Nanobody edits against a DUF6974 domain-containing protein

The target was a DUF6974 domain-containing protein from Alphaproteobacteria.

Target sequence: MNFVTVDYATESDLEVSRFRWEENREKYLPQLMAKGLNRFTVLKIWNKEGVFRLGFWYEYKDPDAFAACKEIWGEIESQSQKRAPSKIFANRGVVLEDNKLPNENI

Starting nanobody: QVQLQESGGGLVQAGGSLRLSCAVSGSFFNFNAMDWYRQAPGKQRELVASLDSFGSTDYADSVKGRFTITRDNAKNTVYLQMNSLKPEDTAVYYCHANLALSRFDGDEYDYWGQGTQVTVSS

In silico complex, binder last:
Amino acid sequence: MNFVTVDYATESDLEVSRFRWEENREKYLPQLMAKGLNRFTVLKIWNKEGVFRLGFWYEYKDPDAFAACKEIWGEIESQSQKRAPSKIFANRGVVLEDNKLPNENI
Amino acid sequence: QVQLQESGGGLVQAGGSLRLSCAVSGSFFNFNAMDWYRQAPGKQRELVASLDSFGSTDYADSVKGRFTITRDNAKNTVYLQMNSLKPEDTAVYYCHANLALSRFDGDEYDYWGQGTQVTVSS
């Protein structure tokens, strides 16, 4: 499990970065999920005045899936020639508890 | 592996100027901030100047208007221009960086140089 926050200097920088993620997502997300990315969530952090922050939540099947997806993420990042100034903080965690409503349907 | 190397320290007379450099070597994914600290004999280490990736700067009150922090993005180098030096500026100056080495592996973010001596004679 990974949780990453990215801070931007302006709302415009955040929105440009989010748009570029959307373009890359459509191209690469099927490949990432085939390698064991089970869930990918993008958050706009809205409750902190004057802060322009995205959150990224990554749920991998296992450590091997994480390693395989890092290679694909590396390819995506190498193709992105221009990034807005940012502050990046990544966290990795082991799931201790996962309380979820039962799946009712496919 | 990331390493920080300071240079440009030395002996200078009061009223003089020095420019410190801090070069970052090794691979990293993202620059978050770079700072200068100093430690005089018998004192605690103090923040002198800070520069974040947004271009925002902050300075200790004792150096405002005399010191300027800048960065050369192409060289991964930060500079501290020190003007109108005073004997109380005598200290070991340390470069500090907050770096993300990768997008996903954030075990350590804080990196320190070995320090460079600045001595201001009266």
């Amino acid at each position: 499990m990974n949780f990453v926050t990215v801070d931007y200097a302006t709302e415009s920088d955040l929105e440009v970065s989010r748009f570029r993620w959307e373009e890359n997502r459509e191209k690469y997300l099927p490949q990432l999920m085939a390698k064991g990315l089970n869930r990918f969530t993008v958050l706009k952090i809205w409750n902190k005045e004057g802060v322009f922050r995205l959150g990224f939540w990554y749920e991998y099947k296992d450590p091997d899936a994480f390693a395989a997806c890092k290679e694909i993420w590396g390819e995506i990042e190498s193709q992105s020639q221009k990034r807005a100034p940012s502050k990046i903080f990544a966290n990795r965690g082991v799931v201790l508890e996962d309380n979820k409503l039962p799946n009712e349907n496919i | 592996q990331v390493q920080l190397q300071e240079s440009g320290g030395g002996l200078v007379q009061a009223g003089g100027s020095l420019r410190l450099s801090c070069a970052v070597s090794g691979s990293f994914f993202n620059f978050n901030a770079m700072d200068w600290y100093r430690q005089a004999p018998g004192k605690q280490r103090e923040l002198v100047a800070s520069l974040d990736s947004f271009g925002s700067t902050d300075y200790a009150d004792s150096v405002k208007g005399r010191f300027t922090i800048t960065r050369d993005n192409a060289k991964n180098t930060v500079y501290l221009q020190m003007n109108s030096l005073k004997p109380e500026d005598t200290a070991v100056y340390y470069c500090h960086a907050n770096l993300a080495l990768s997008r996903f592996d954030g075990d350590e973010y804080d990196y320190w140089g070995q320090g460079t001596q600045v001595t201001v004679s009266s």

All structures and outcomes described here were predicted by computation, and none was measured.

The first step, F54Q in CDR2 (numbered sequentially along the chain), sent computed binding sharply down from the starting design. The binder's Phe54 had rested between two stretches of the target, Asp7 to Ala9 and Pro85 to Lys87. With glutamine, the nanobody could not be placed reliably, suggesting that a flexible amide was a poor substitute for the ring. The starting design remained the current lead.

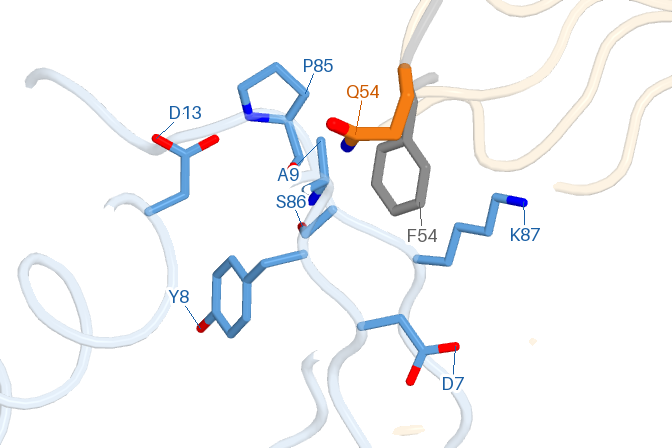
F54Q laid onto the earlier pose, with the old side chain in gray, the new one in orange, and target residues including Tyr8, Pro85 and Lys87 in blue. Only one of the repeated predictions is pictured each time, with dashes for its possible hydrogen bonds; the discussion ignores those that don't recur across predictions.

D52E, also in CDR2, was computed to be strongly unfavorable. The binder's Asp52 had lain against target Lys87 and formed a salt bridge with it, whereas the variant had no dependable pose. Glutamate kept the charge, so its extra methylene may have carried the carboxylate out of position.

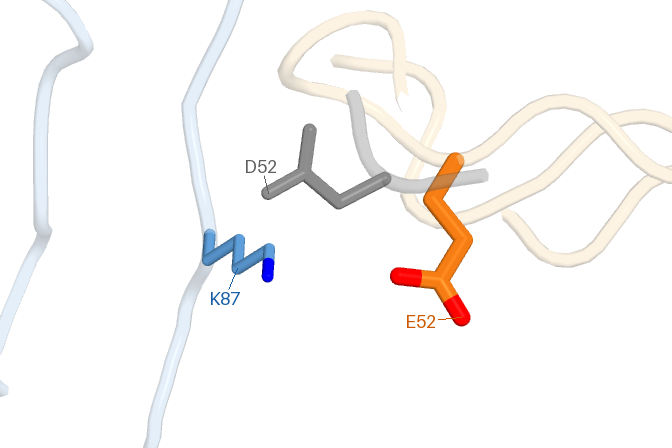
D52E beside target Lys87.

With F29W in CDR1, computed binding went down. Tryptophan kept phenylalanine's packing against target Glu77 and Arg83 and its backbone hydrogen bond to Arg83, but touched Ser80 in place of Ile88. Other contacts shifted too, and binder Asp105 lost its salt bridge to target Arg92. The larger ring may have changed how the nanobody sat.

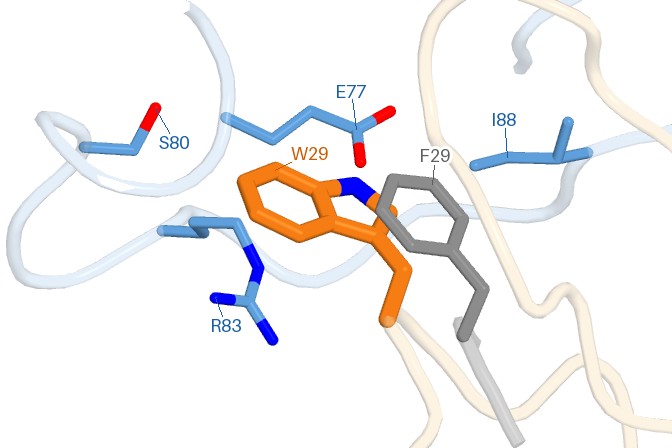
F29W with target Glu77, Ser80, Arg83 and Ile88.

F104H in CDR3 left computed binding about level. The binder's Phe104 had packed against target Tyr58, Phe66 and Trp73, with its backbone hydrogen-bonded to Asn2. Histidine gave up Phe66 and Asn2 but hydrogen-bonded to Tyr58 and engaged Glu77 through packing and a backbone hydrogen bond. The gains seemed to offset the losses, and the edit was not kept.

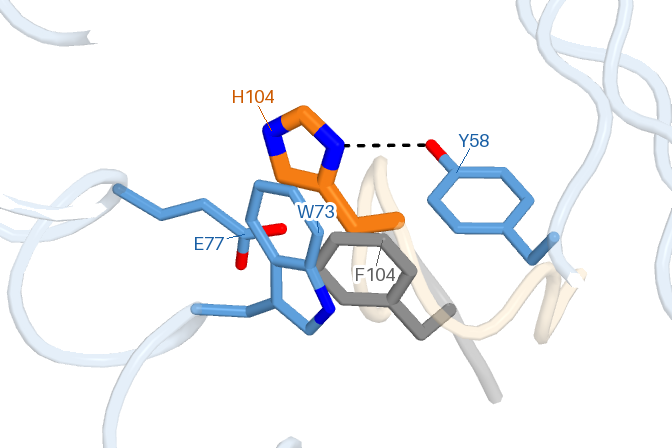
F104H with target Tyr58, Trp73 and Glu77, the old binder laid onto the new pose.

The next step, F104W, was computed to be unfavorable. Tryptophan stayed against target Tyr58 and Trp73, left Phe66 and Asn2, and reached Trp21, Phe40, Phe56 and Glu77. Beside it, binder Arg103 came off target Glu77 and hydrogen-bonded to Tyr8. Wider contact brought no benefit, perhaps because the loop had to rearrange around the bulky indole.

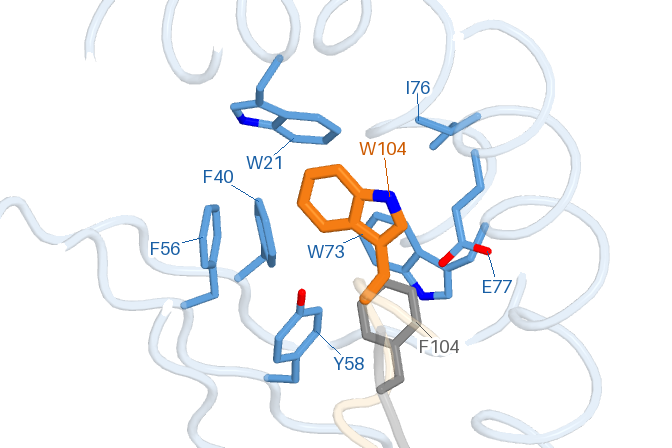
F104W with target Trp21, Phe40, Phe56, Tyr58 and Trp73, the old binder laid onto the new pose.

Computed binding fell steeply with F54L. Where phenylalanine had fitted against target Tyr8, Pro85 and their neighbors, leucine gave no trustworthy complex. Hydrophobicity alone was apparently insufficient, since a branched side chain lacks the broad, flat face of a ring.

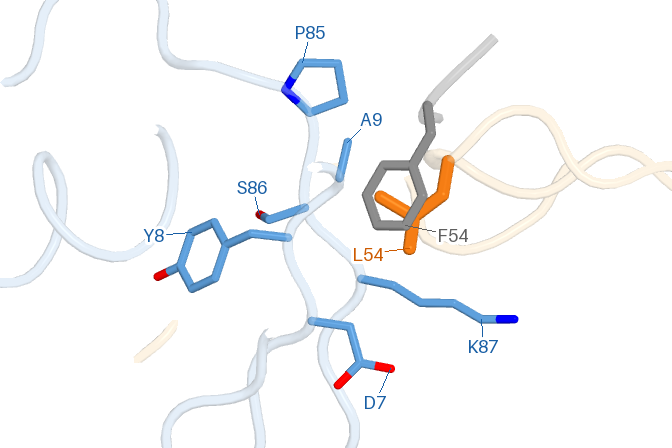
F54L among target Asp7 to Ala9 and Pro85 to Lys87.

S53Q in CDR2 was computed to be highly unfavorable. The binder's Ser53 had hydrogen-bonded to the backbone of target Ser86, and the variant found no settled orientation. Glutamine can also form hydrogen bonds, but it was probably too long for such a close approach to the main chain.

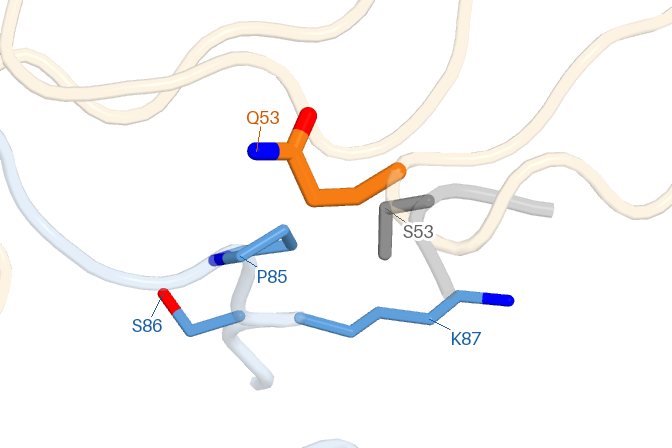
S53Q beside target Pro85, Ser86 and Lys87.

F54E brought a large drop in computed binding. No reliable pose remained to compare with the phenylalanine's packing. A carboxylate near target Asp7 could have been repelled, though the neutral replacements had fared badly too, making loss of the ring the simpler explanation.

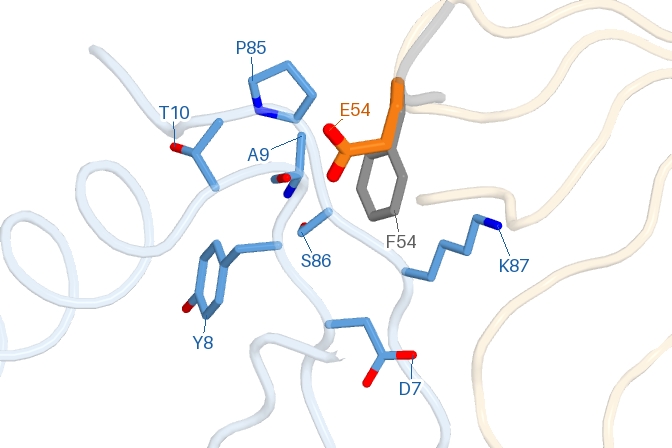
F54E laid onto the earlier pose, among target Asp7 to Thr10 and Pro85 to Lys87.

With F54Y, computed binding went far down. Tyrosine preserved the ring and added only a hydroxyl, yet the binder's placement became uncertain. Together with the other replacements, this suggested that the site between target Tyr8 and Pro85 suited a plain phenyl ring, with little tolerance for a polar tip.

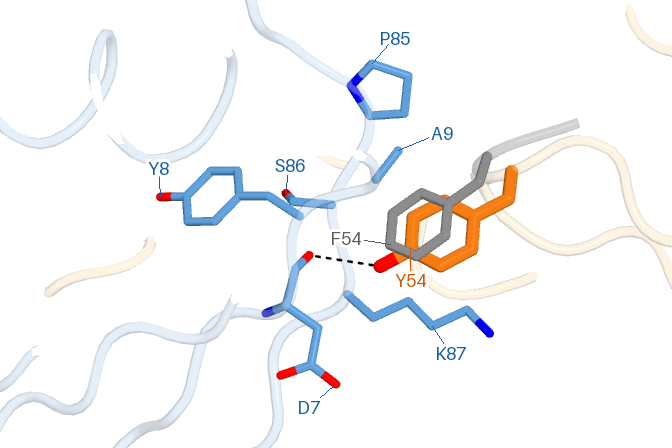
F54Y among target Asp7 to Ala9 and Pro85 to Lys87.

D105G in CDR3 was computed to be roughly neutral. The binder's Asp105 had formed salt bridges with target Lys70 and Arg92, while glycine offered only a backbone hydrogen bond to Arg92. Binder Arg103 gained hydrogen bonds to target Tyr8 and Ser17, and binder Phe104 lost its bond to target Asn2. Either the salt bridges contributed little or the new bonds compensated. The starting design was still the current lead.

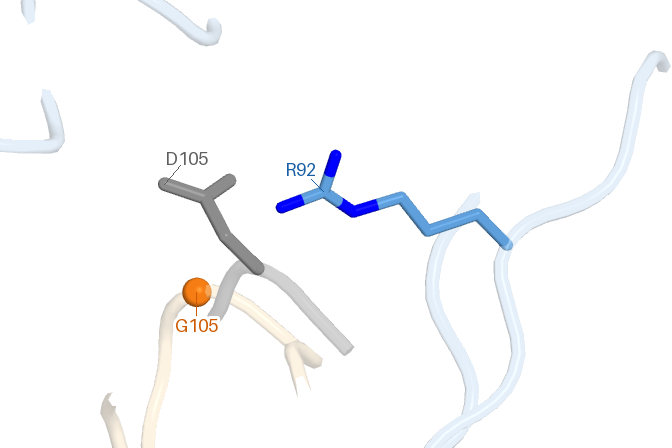
D105G beside target Arg92, the old binder laid onto the new pose.

With F104I, computed binding went up. Isoleucine retained phenylalanine's packing against target Tyr58, Phe66 and Trp73, along with the backbone hydrogen bond to Asn2. The only addition lay elsewhere, where binder Asn98 met target Phe89. A compact hydrophobic side chain may have fitted the aromatic patch more comfortably, although such similar contacts did not really explain the gain. This variant became the current lead.

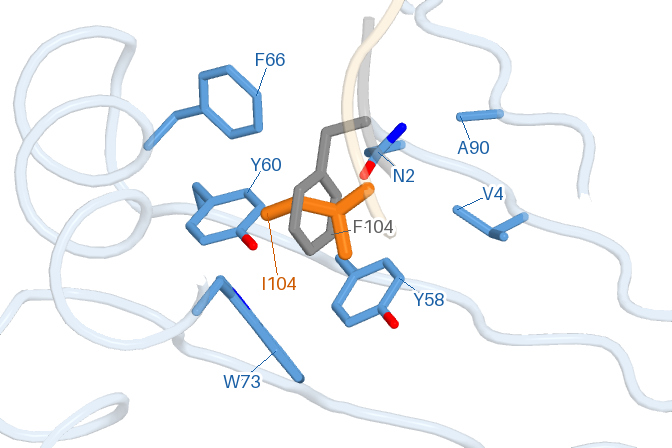
F104I with target residues including Asn2, Tyr58, Phe66 and Trp73.

D107E, made on top of F104I, left computed binding essentially unchanged. The binder's Asp107 had formed a salt bridge with target Arg92, but glutamate made no lasting contact, and binder Asn98 came away from target Phe89. The bridge appeared dispensable, as surface ion pairs competing with water often are. The edit was not carried forward.

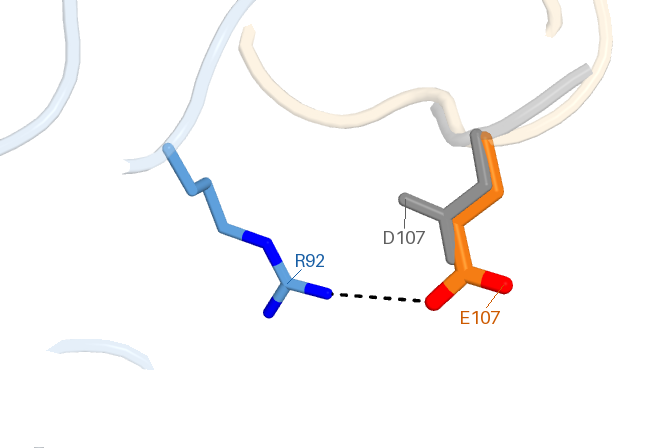
D107E beside target Arg92.

N30R in CDR1 was computed to be very unfavorable. The binder's Asn30 had hydrogen-bonded to target Arg83 and Ser86, including the Ser86 backbone, while touching Ile88. Arginine still reached Ser86 and Ile88, but bonded to the backbone at Ala84 instead and lost Arg83. Binder Phe29 also lost its backbone bond to that target arginine. The long, positive side chain may have pushed Arg83 away and broken a network suited to a short amide.

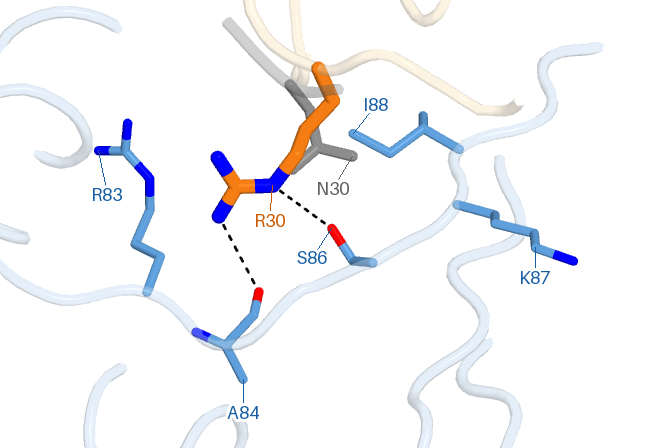
N30R with target Arg83, Ala84, Ser86 and Ile88.

The step to N32V lowered computed binding greatly. The binder's Asn32 had leaned on target Lys87 and hydrogen-bonded to the backbone of Ile88, and with valine no convincing complex emerged. Valine's side chain cannot form that bond, which plausibly helped align CDR1 with the target strand.

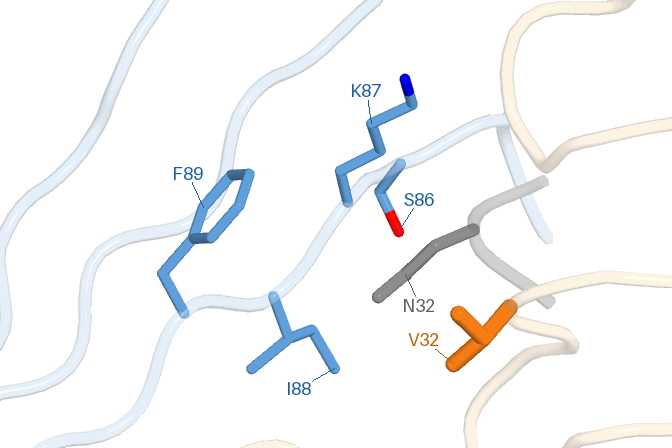
N32V along target Ser86, Lys87, Ile88 and Phe89.

Computed binding dropped heavily with F29S. Serine hydrogen-bonded to target Glu77, but phenylalanine's packing against Glu77, Arg83 and Ile88 disappeared. Target Arg83 also lost its hydrogen bonds to binder positions 29 and 30 and ended up near the like charge of binder Arg103. Since tryptophan had also fared worse, position 29 seemed to need a nonpolar group of about phenylalanine's size.

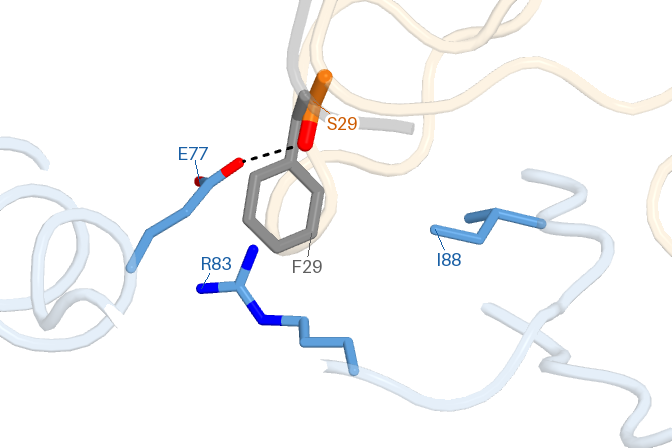
F29S with target Glu77, Arg83 and Ile88.

A100K in CDR3 was computed to be strongly unfavorable. The methyl group of binder Ala100 had sat against target Ile88, and the lysine variant could not be positioned with any certainty. A long, charged side chain probably had no room against that nonpolar surface.

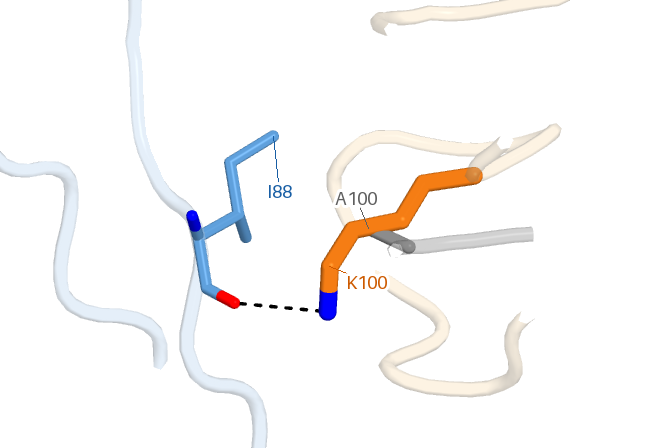
A100K beside target Ile88.

R103L was computed to be favorable. In the current lead, binder Arg103 had packed against target Trp73 and Glu77, with a backbone hydrogen bond to Glu77. Leucine kept these contacts and added Trp21 and Ile88. Elsewhere, binder Phe29 gained target Ser80, while binder Asn98 left target Phe89. Arginine had made no salt bridge with Glu77, so a side chain that covered nearby hydrophobic residues without burying a charge was likely the better match. The edit joined F104I in the current lead.

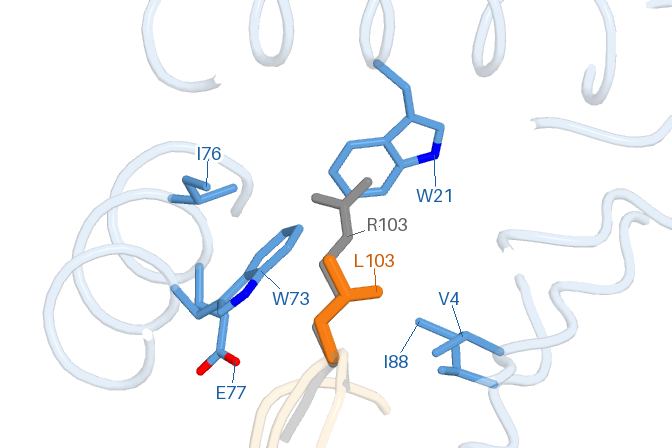
R103L with target residues including Trp21, Trp73, Glu77 and Ile88.

N30S took computed binding far below that of the current lead. Serine only grazed target Ser86 and Ile88, losing asparagine's hydrogen bonds to Arg83 and Ser86. Among other shifts, binder Leu103 lost contact with target Trp21 and Trp73. Serine was apparently too short for the network that arginine had also failed to reproduce, and the edit was dropped.

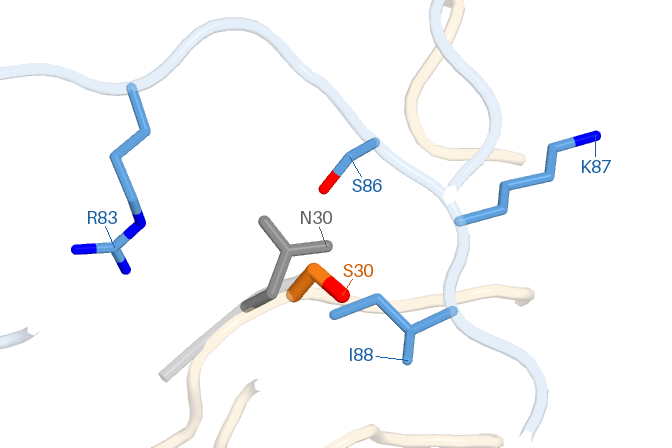
N30S with target Arg83, Ser86, Lys87 and Ile88.

The best design overall carried F104I and R103L. Its computed binding was far above that of the starting nanobody, and its interface was predicted with confidence.

Final sequence: QVQLQESGGGLVQAGGSLRLSCAVSGSFFNFNAMDWYRQAPGKQRELVASLDSFGSTDYADSVKGRFTITRDNAKNTVYLQMNSLKPEDTAVYYCHANLALSLIDGDEYDYWGQGTQVTVSS

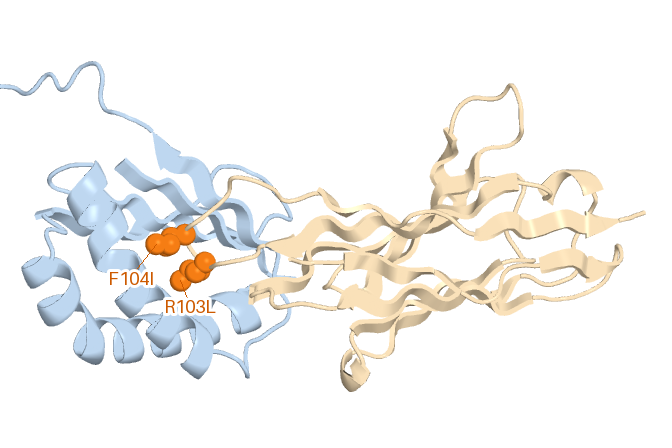
The whole final complex, with the target in pale blue, the binder in pale orange, and the side chains from R103L and F104I as orange spheres.

The predictions favored a binder that matched the target's Arg83 to Ile88 stretch precisely. On the binder, that meant phenyl rings at positions 29 and 54, a small side chain at 100, and short polar groups at Asn30, Asn32, Asp52 and Ser53 for the hydrogen bonds and the salt bridge to target Lys87. Every replacement tried at these positions lowered computed binding, even the conservative D52E and F54Y.

The predicted gains lay in CDR3, where the target's aromatic surface around Trp73 favored medium-sized aliphatic side chains, leucine at binder position 103 and isoleucine at 104. The salt bridges from binder Asp105 and Asp107 appeared to matter less, as either residue could be changed alone with little effect. The predictions argued against tryptophan at 29 or 104, lysine at 100, and any change in the reach of the short polar side chains along the target strand.